Mutating a minibinder against the BRCT domain of a DNA ligase

The target is the BRCT domain of DNA ligase from Thioalkalivibrio sulfidiphilus.

Target sequence: AEDLPLSGNTYVLTGALESMTREEAGDRLMALGAKVSGSVSKKTTAVIAGEAAGSKLAKAEKLGVPVLSEAEFLELIGE

Starting binder: SNNISEDDEIALFARLFALALRLRLSGMSERETKRIVREMAIRNGLSRRSALDFAYDVMLNVAEELAQ

Co-folded model of the target and the binder:
Amino acid sequence: AEDLPLSGNTYVLTGALESMTREEAGDRLMALGAKVSGSVSKKTTAVIAGEAAGSKLAKAEKLGVPVLSEAEFLELIGE
Amino acid sequence: SNNISEDDEIALFARLFALALRLRLSGMSERETKRIVREMAIRNGLSRRSALDFAYDVMLNVAEELAQ
């Protein structure tokens, strides 16, 4: 089994992050063993929401998926 | 910064998703398809930074569609 810190977790990125691009954020998550998806589902561990995070945030609320701020995301990836 | 409304950006996403999917199915590489989507996003009023994020999202959704 994979033994990376975020192995088994799936994240969705939405909105505008101030610290990095979505691709950079996705790469950081994948380097820690996570998967990144373009759509929110019940399998989503958390949505990472930057500024102006639109419809994916609404879907997270509807499905009961946790939402992380950019600050919380940075803590997650060890910044 | 962006010169496009949120509603217009949503519509653009749907259009470019469909285009990107067709390009990938025709054999174009992921990297070249993403470049085209990014350039089209810029032409439609997204800032350079927003176009990078937008193209990343389009291509992520395309990859998920192709995996089904």

Nothing here was measured: all structures and outcomes come from a structure prediction model.

Q: On binder helix 3, Y56 rests against target R22 and E23, and N61 against target G38. What does Y56N/N61M do?

A: The mutant is predicted to bind much worse, with no reliable placement on the target. Asparagine probably cannot replace the ring's broad surface, though either mutation could be responsible.

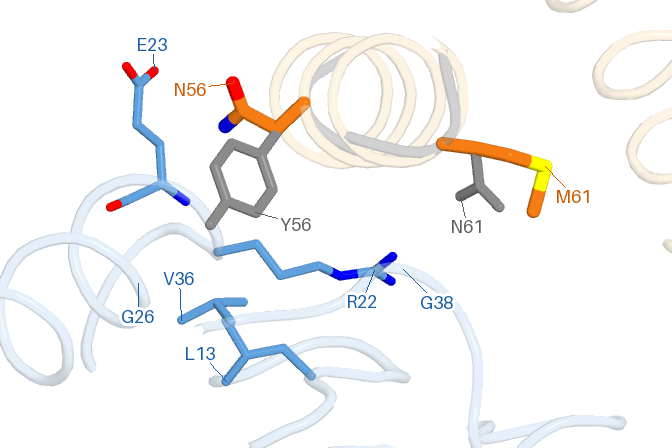
Y56N/N61M overlaid on the earlier pose near target R22, E23 and G38, with old side chains gray, new ones orange and target residues blue. Throughout, dashed lines are the polar contacts of just the one model drawn; the text follows the consensus of the predictions, so the two can differ.

Q: Next to N61's contact with target G38, binder E64 hydrogen-bonds to target S37 and the G38 backbone. How does N61M/E64R fare?

A: It comes out far behind in the prediction, and its pose is uncertain. Both new side chains are longer and may suit this serine- and glycine-rich stretch poorly.

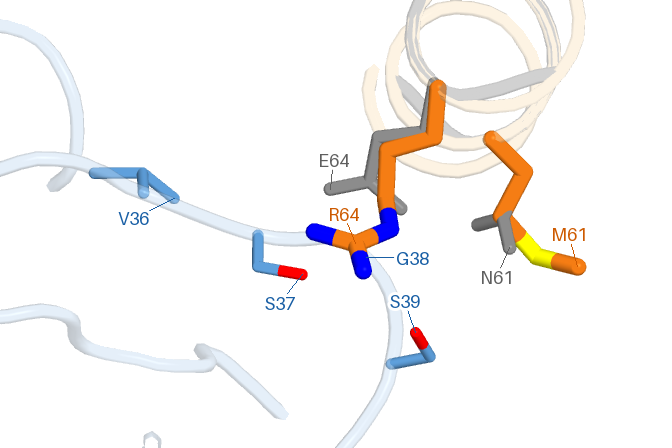
N61M/E64R overlaid on the earlier pose, by target S37, G38 and S39.

Q: Binder L52, on helix 3, grazes target T21, while Y56 lies on target R22 and E23. What follows from L52A/Y56H?

A: Predicted affinity decreases sharply, and no convincing complex forms. L52 has little contact to lose, so the smaller, more polar ring at 56 is the likelier cause.

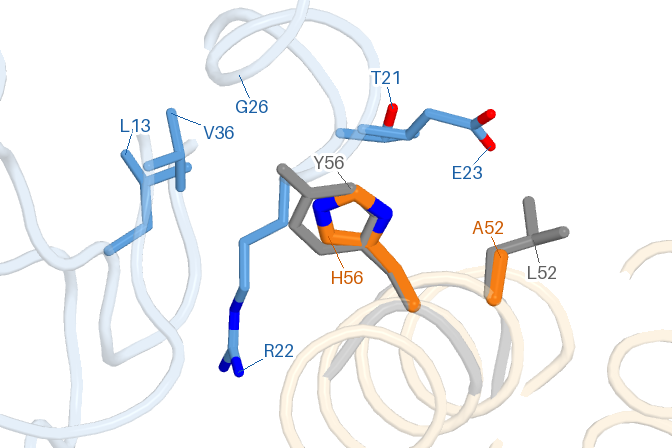
L52A/Y56H overlaid on the earlier pose, by target T21, R22 and E23.

Q: Y56K/E64D replaces the ring on target R22 and E23 and shortens the acid at target S37 and G38. What is the effect?

A: A much weaker binder is expected, with no dependable pose. Lysine might be repelled by target R22, and aspartate might fall short of S37.

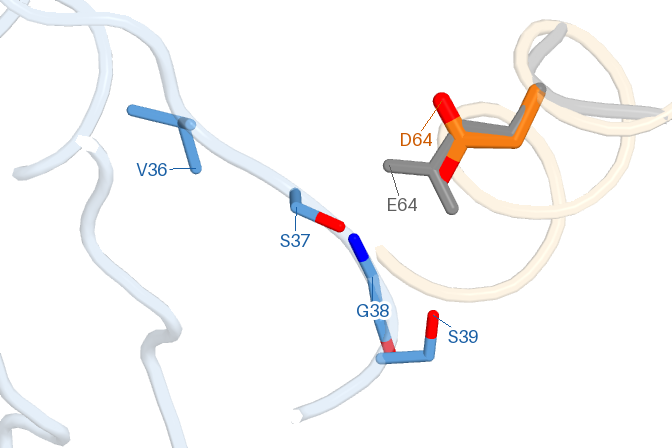
E64D overlaid on the earlier pose, by target S37 and G38.

Q: Binder I10, on helix 1, has no lasting contact with the target. What does I10E do?

A: This mutant is predicted to bind better and becomes the working design. E10 only brushes target S55, too little to explain the gain, although an acid may suit the neighborhood of target K56.

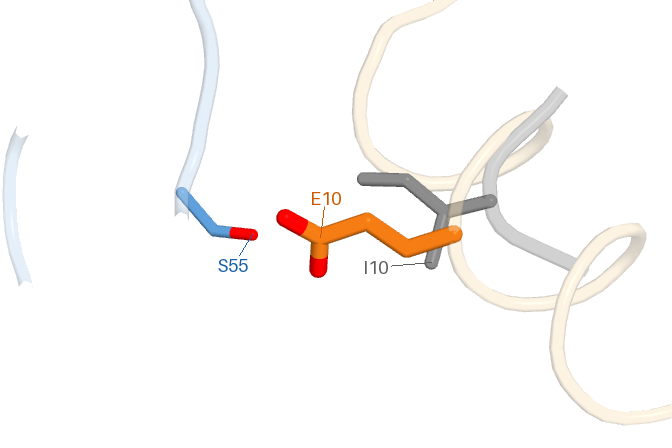
I10E beside target S55.

Q: On helix 3, binder R49 hydrogen-bonds to the backbone of target L17 and M20 and leans on T21. Binder D57 forms a salt bridge with target K56. How does R49F/D57S compare?

A: It is far less likely to bind, by the model, which cannot settle on a pose. Serine has no charge to pair with lysine, and phenylalanine cannot make arginine's hydrogen bonds, so either loss might count.

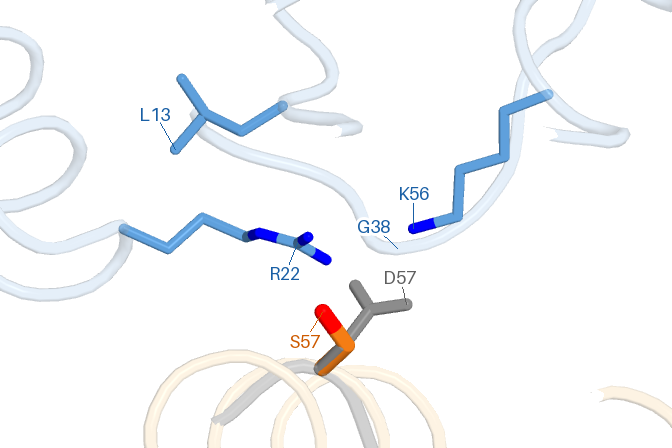
D57S overlaid on the earlier pose, by target R22 and K56.

Q: Y56L/D57E alters the ring on target R22 and E23 and the acid paired with target K56. What happens?

A: The mutant falls far behind in the prediction and docks unreliably. Hydrophobicity and charge are retained, which suggests that shape or reach matters at one or both positions.

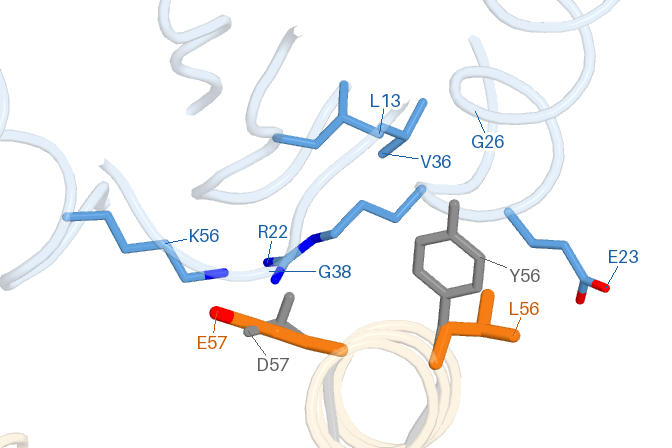
Y56L/D57E overlaid on the earlier pose, by target R22, E23 and K56.

Q: On helix 3, binder D53 touches target R22 and hydrogen-bonds to its backbone, while L60 covers target V36, S37 and G38. What comes of D53K/L60K?

A: Predicted affinity drops steeply, leaving no trustworthy pose. One lysine would face the positive R22 and the other would put a charge against V36, both plausibly costly.

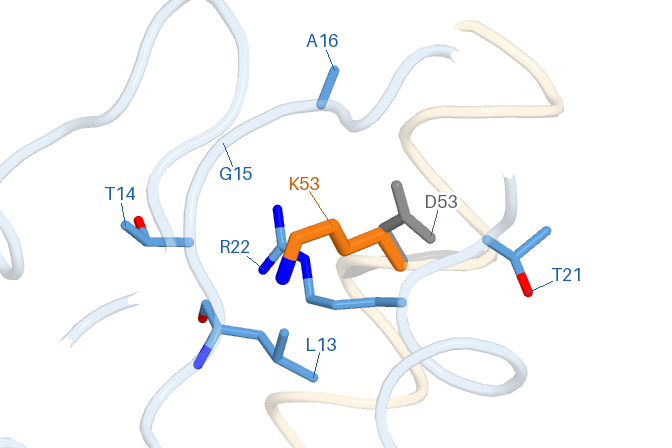
D53K overlaid on the earlier pose, by target T21 and R22.

Q: Binder K34, on helix 2, makes a salt bridge with target E23. What does K34R do?

A: Predicted affinity is about the same, and the mutation is not kept. R34 makes the same bridge, so either positive side chain seems to serve.

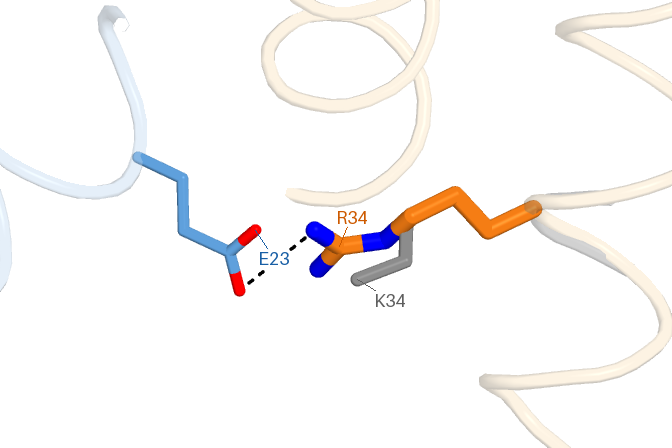
K34R facing target E23.

Q: Binder L23, on helix 1, has no regular target contact, and K34 pairs with target E23. How does L23Y/K34R fare?

A: It comes out ahead in the prediction, and both mutations join the working design. R34 keeps the bridge, and Y23 also stays clear of the target. Since K34R alone was neutral, L23Y or the pairing appears responsible, but the contacts do not show how.

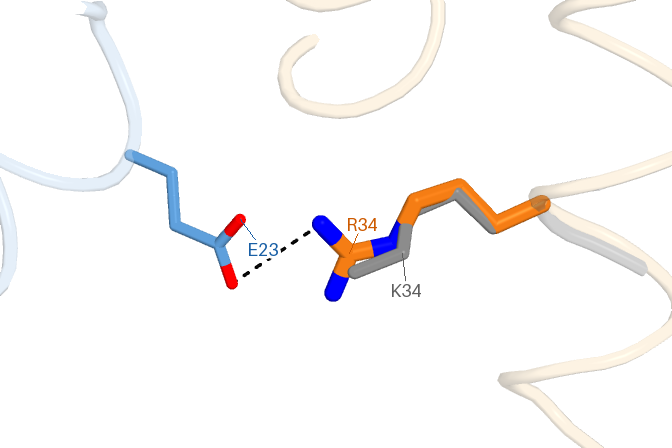
K34R with target E23.

Q: R49L/Y56E replaces the arginine bonded to the backbone of target L17 and M20, and the ring on target R22 and E23. What results?

A: The mutant is expected to be a far weaker binder, and its position is unresolved. Besides the lost hydrogen bonds, glutamate gives up the ring's packing and may repel target E23.

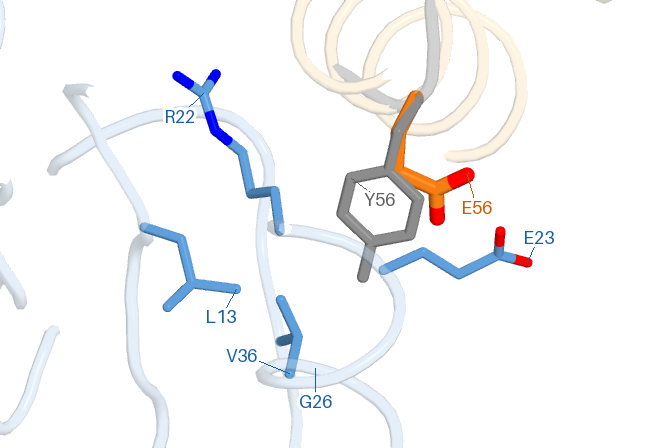
Y56E overlaid on the earlier pose, by target R22 and E23.

Q: Binder R34 pairs with target E23, and L60 sits over target V36, S37 and G38. What does R34K/L60H do?

A: It is predicted to bind much worse, without a credible pose. Lysine at 34 served earlier, so suspicion falls on histidine, a rigid, polar substitute for leucine against V36.

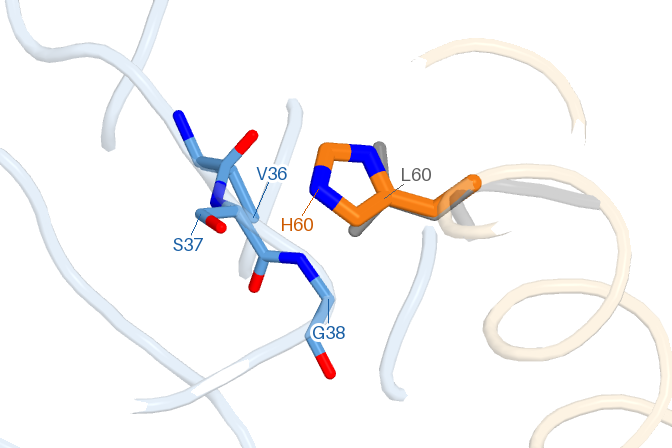
L60H overlaid on the earlier pose, by target V36, S37 and G38.

Q: In the working design, binder D57 forms salt bridges with target R22 and K56. What is the effect of D57Q?

A: Predicted affinity decreases greatly. Q57 hydrogen-bonds to target R22, but the bridges vanish, as does a hydrogen bond from binder N61 to the target G38 backbone. A neutral amide seems a poor substitute for an acid between these positive residues.

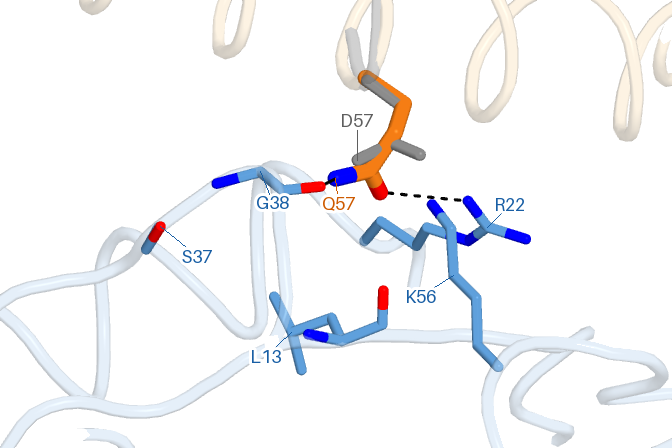
D57Q near target R22 and K56.

Q: Y56W/E64R enlarges the ring on target R22 and E23 and reverses the charge beside target S37 and G38. How does it do?

A: By the model, it is much less likely to bind, and no pose is convincing. Tryptophan may be too bulky, or arginine unsuitable, since neither is tested alone.

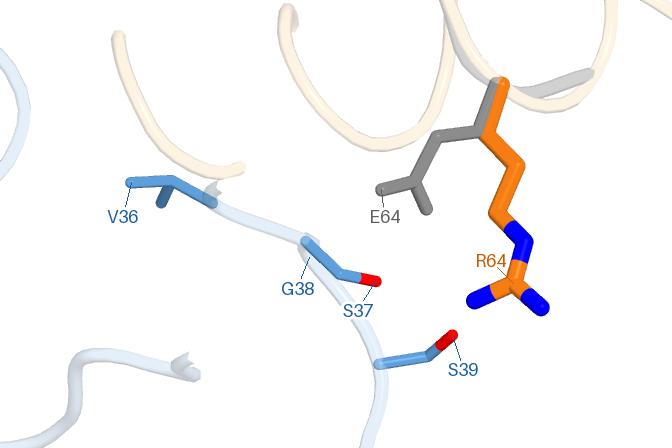
E64R overlaid on the earlier pose, by target S37 and G38.

Q: Binder E6, on helix 1, skims target G54 and S55, while R49 bonds to the backbone of target L17 and M20 and touches T21. What does E6M/R49N do?

A: This mutant is expected to be a stronger binder and becomes the working design. M6 settles against target G54 and S55, while N49 holds no steady contact. Binder D53 trades its backbone hydrogen bond with target R22 for a salt bridge, D57 touches target G38, N61 hydrogen-bonds to target S39, and E64 lets go of target S37.

Methionine's flexible, nonpolar chain may fit the target's surface better, or losing R49 may let helix 3 shift. Either way, R49's contacts prove dispensable here, so the earlier R49 mutants may owe more to their partner mutations.

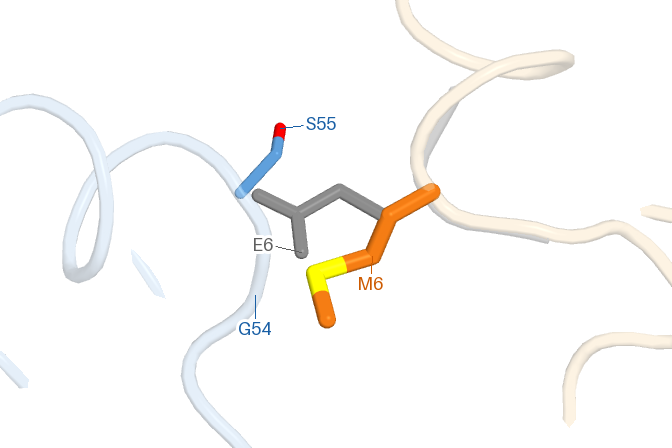
E6M by target G54 and S55, with the old binder overlaid on the new pose.

Q: Binder Y56 still lies on target R22 and E23. What does Y56F, which removes only its hydroxyl, do?

A: The mutant is predicted to bind worse. F56 touches the same residues, so the contacts leave the loss unexplained. The hydroxyl may simply suit these charged surroundings.

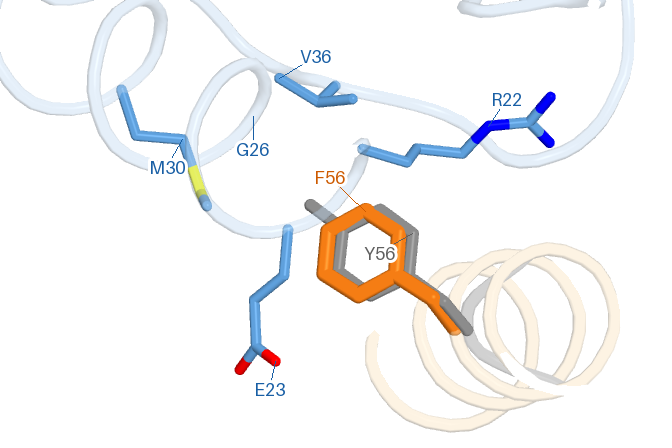
Y56F against target R22 and E23.

Q: Binder R34 pairs with target E23, and N61 touches target G38, hydrogen-bonding to its backbone and to S39. How does R34L/N61Q compare?

A: It lands far behind in the prediction, and the binder adopts a different pose. L34 just grazes target D27 and M30, and Q61 has no stable contact. Losing the charge pair, lengthening the amide, or both may undo the original fit.

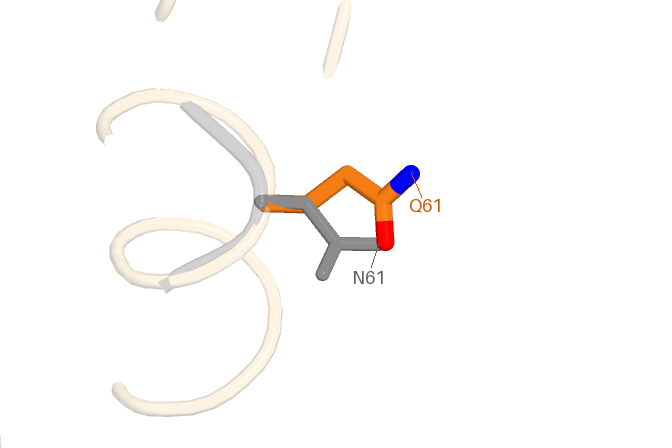
N61Q with the old binder overlaid on the new pose and no target residue near enough to draw.

Q: Binder R34 and D53 form salt bridges with target E23 and R22, respectively. What follows from R34I/D53E?

A: A much weaker binder is expected, and the model cannot place it firmly. Isoleucine cannot pair with E23, and the longer acid may sit badly against R22.

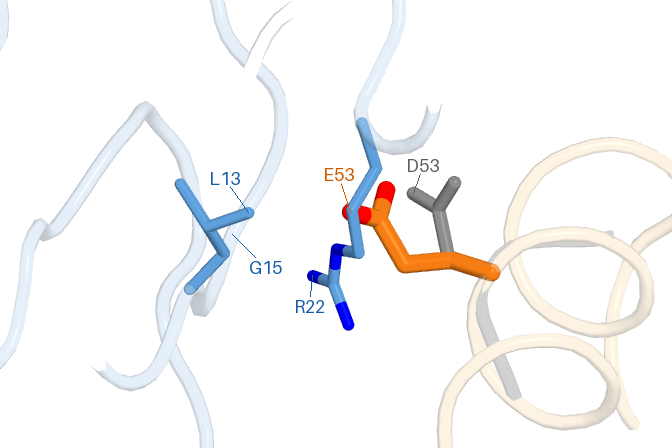
D53E overlaid on the earlier pose, by target G15 and R22.

Q: Binder N61 hydrogen-bonds to target S39 and the G38 backbone. What does N61R do?

A: Predicted affinity decreases sharply. R61 still touches target G38 but makes neither bond. Binder D53 and E64 revert to their earlier contacts, while M6 leaves target S55 and D57 leaves target G38. Asparagine's short amide apparently fits this loop as longer side chains do not.

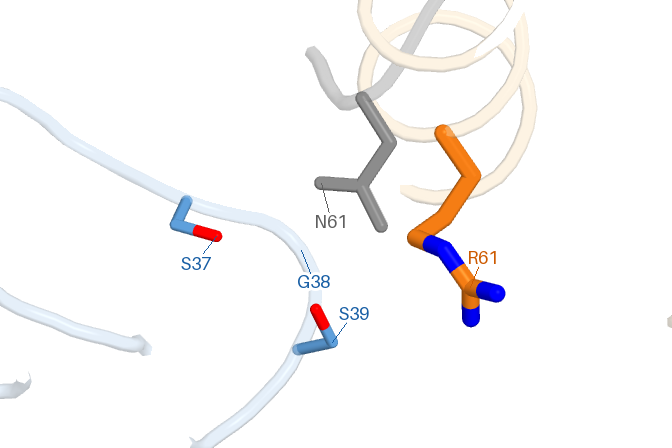
N61R beside target S37, G38 and S39.

The best design carries E6M/I10E/L23Y/K34R/R49N. It is predicted to bind far better than the starting binder, and the model is confident of its interface.

Final binder: SNNISMDDEEALFARLFALALRYRLSGMSERETRRIVREMAIRNGLSRNSALDFAYDVMLNVAEELAQ

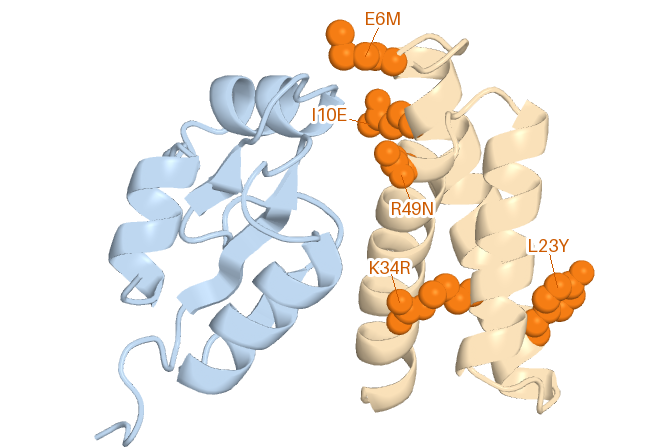
The final complex, with the target pale blue, the binder pale orange and side chains that differ from the start as orange spheres.

Against this target, the predictions favor an interface carried by binder helix 3. They favor aspartate at 57 between target R22 and K56, tyrosine at 56 on target R22 and E23, and asparagine at 61 bonded to target G38 and S39. Single mutations support each of these. Evidence from double mutants also points to aspartate at 53 by target R22, leucine at 60 over target V36 to G38, and lysine or arginine at 34 facing target E23.

At the edges, the predictions favor glutamate at 10 and methionine at 6 near target S55, the latter tested only together with asparagine at 49. Tyrosine at 23 accompanies a gain without touching the target. They disfavor neutralizing the salt bridges, replacing Y56 even with phenylalanine, putting polar or charged groups at 60, and lengthening the side chain at 61.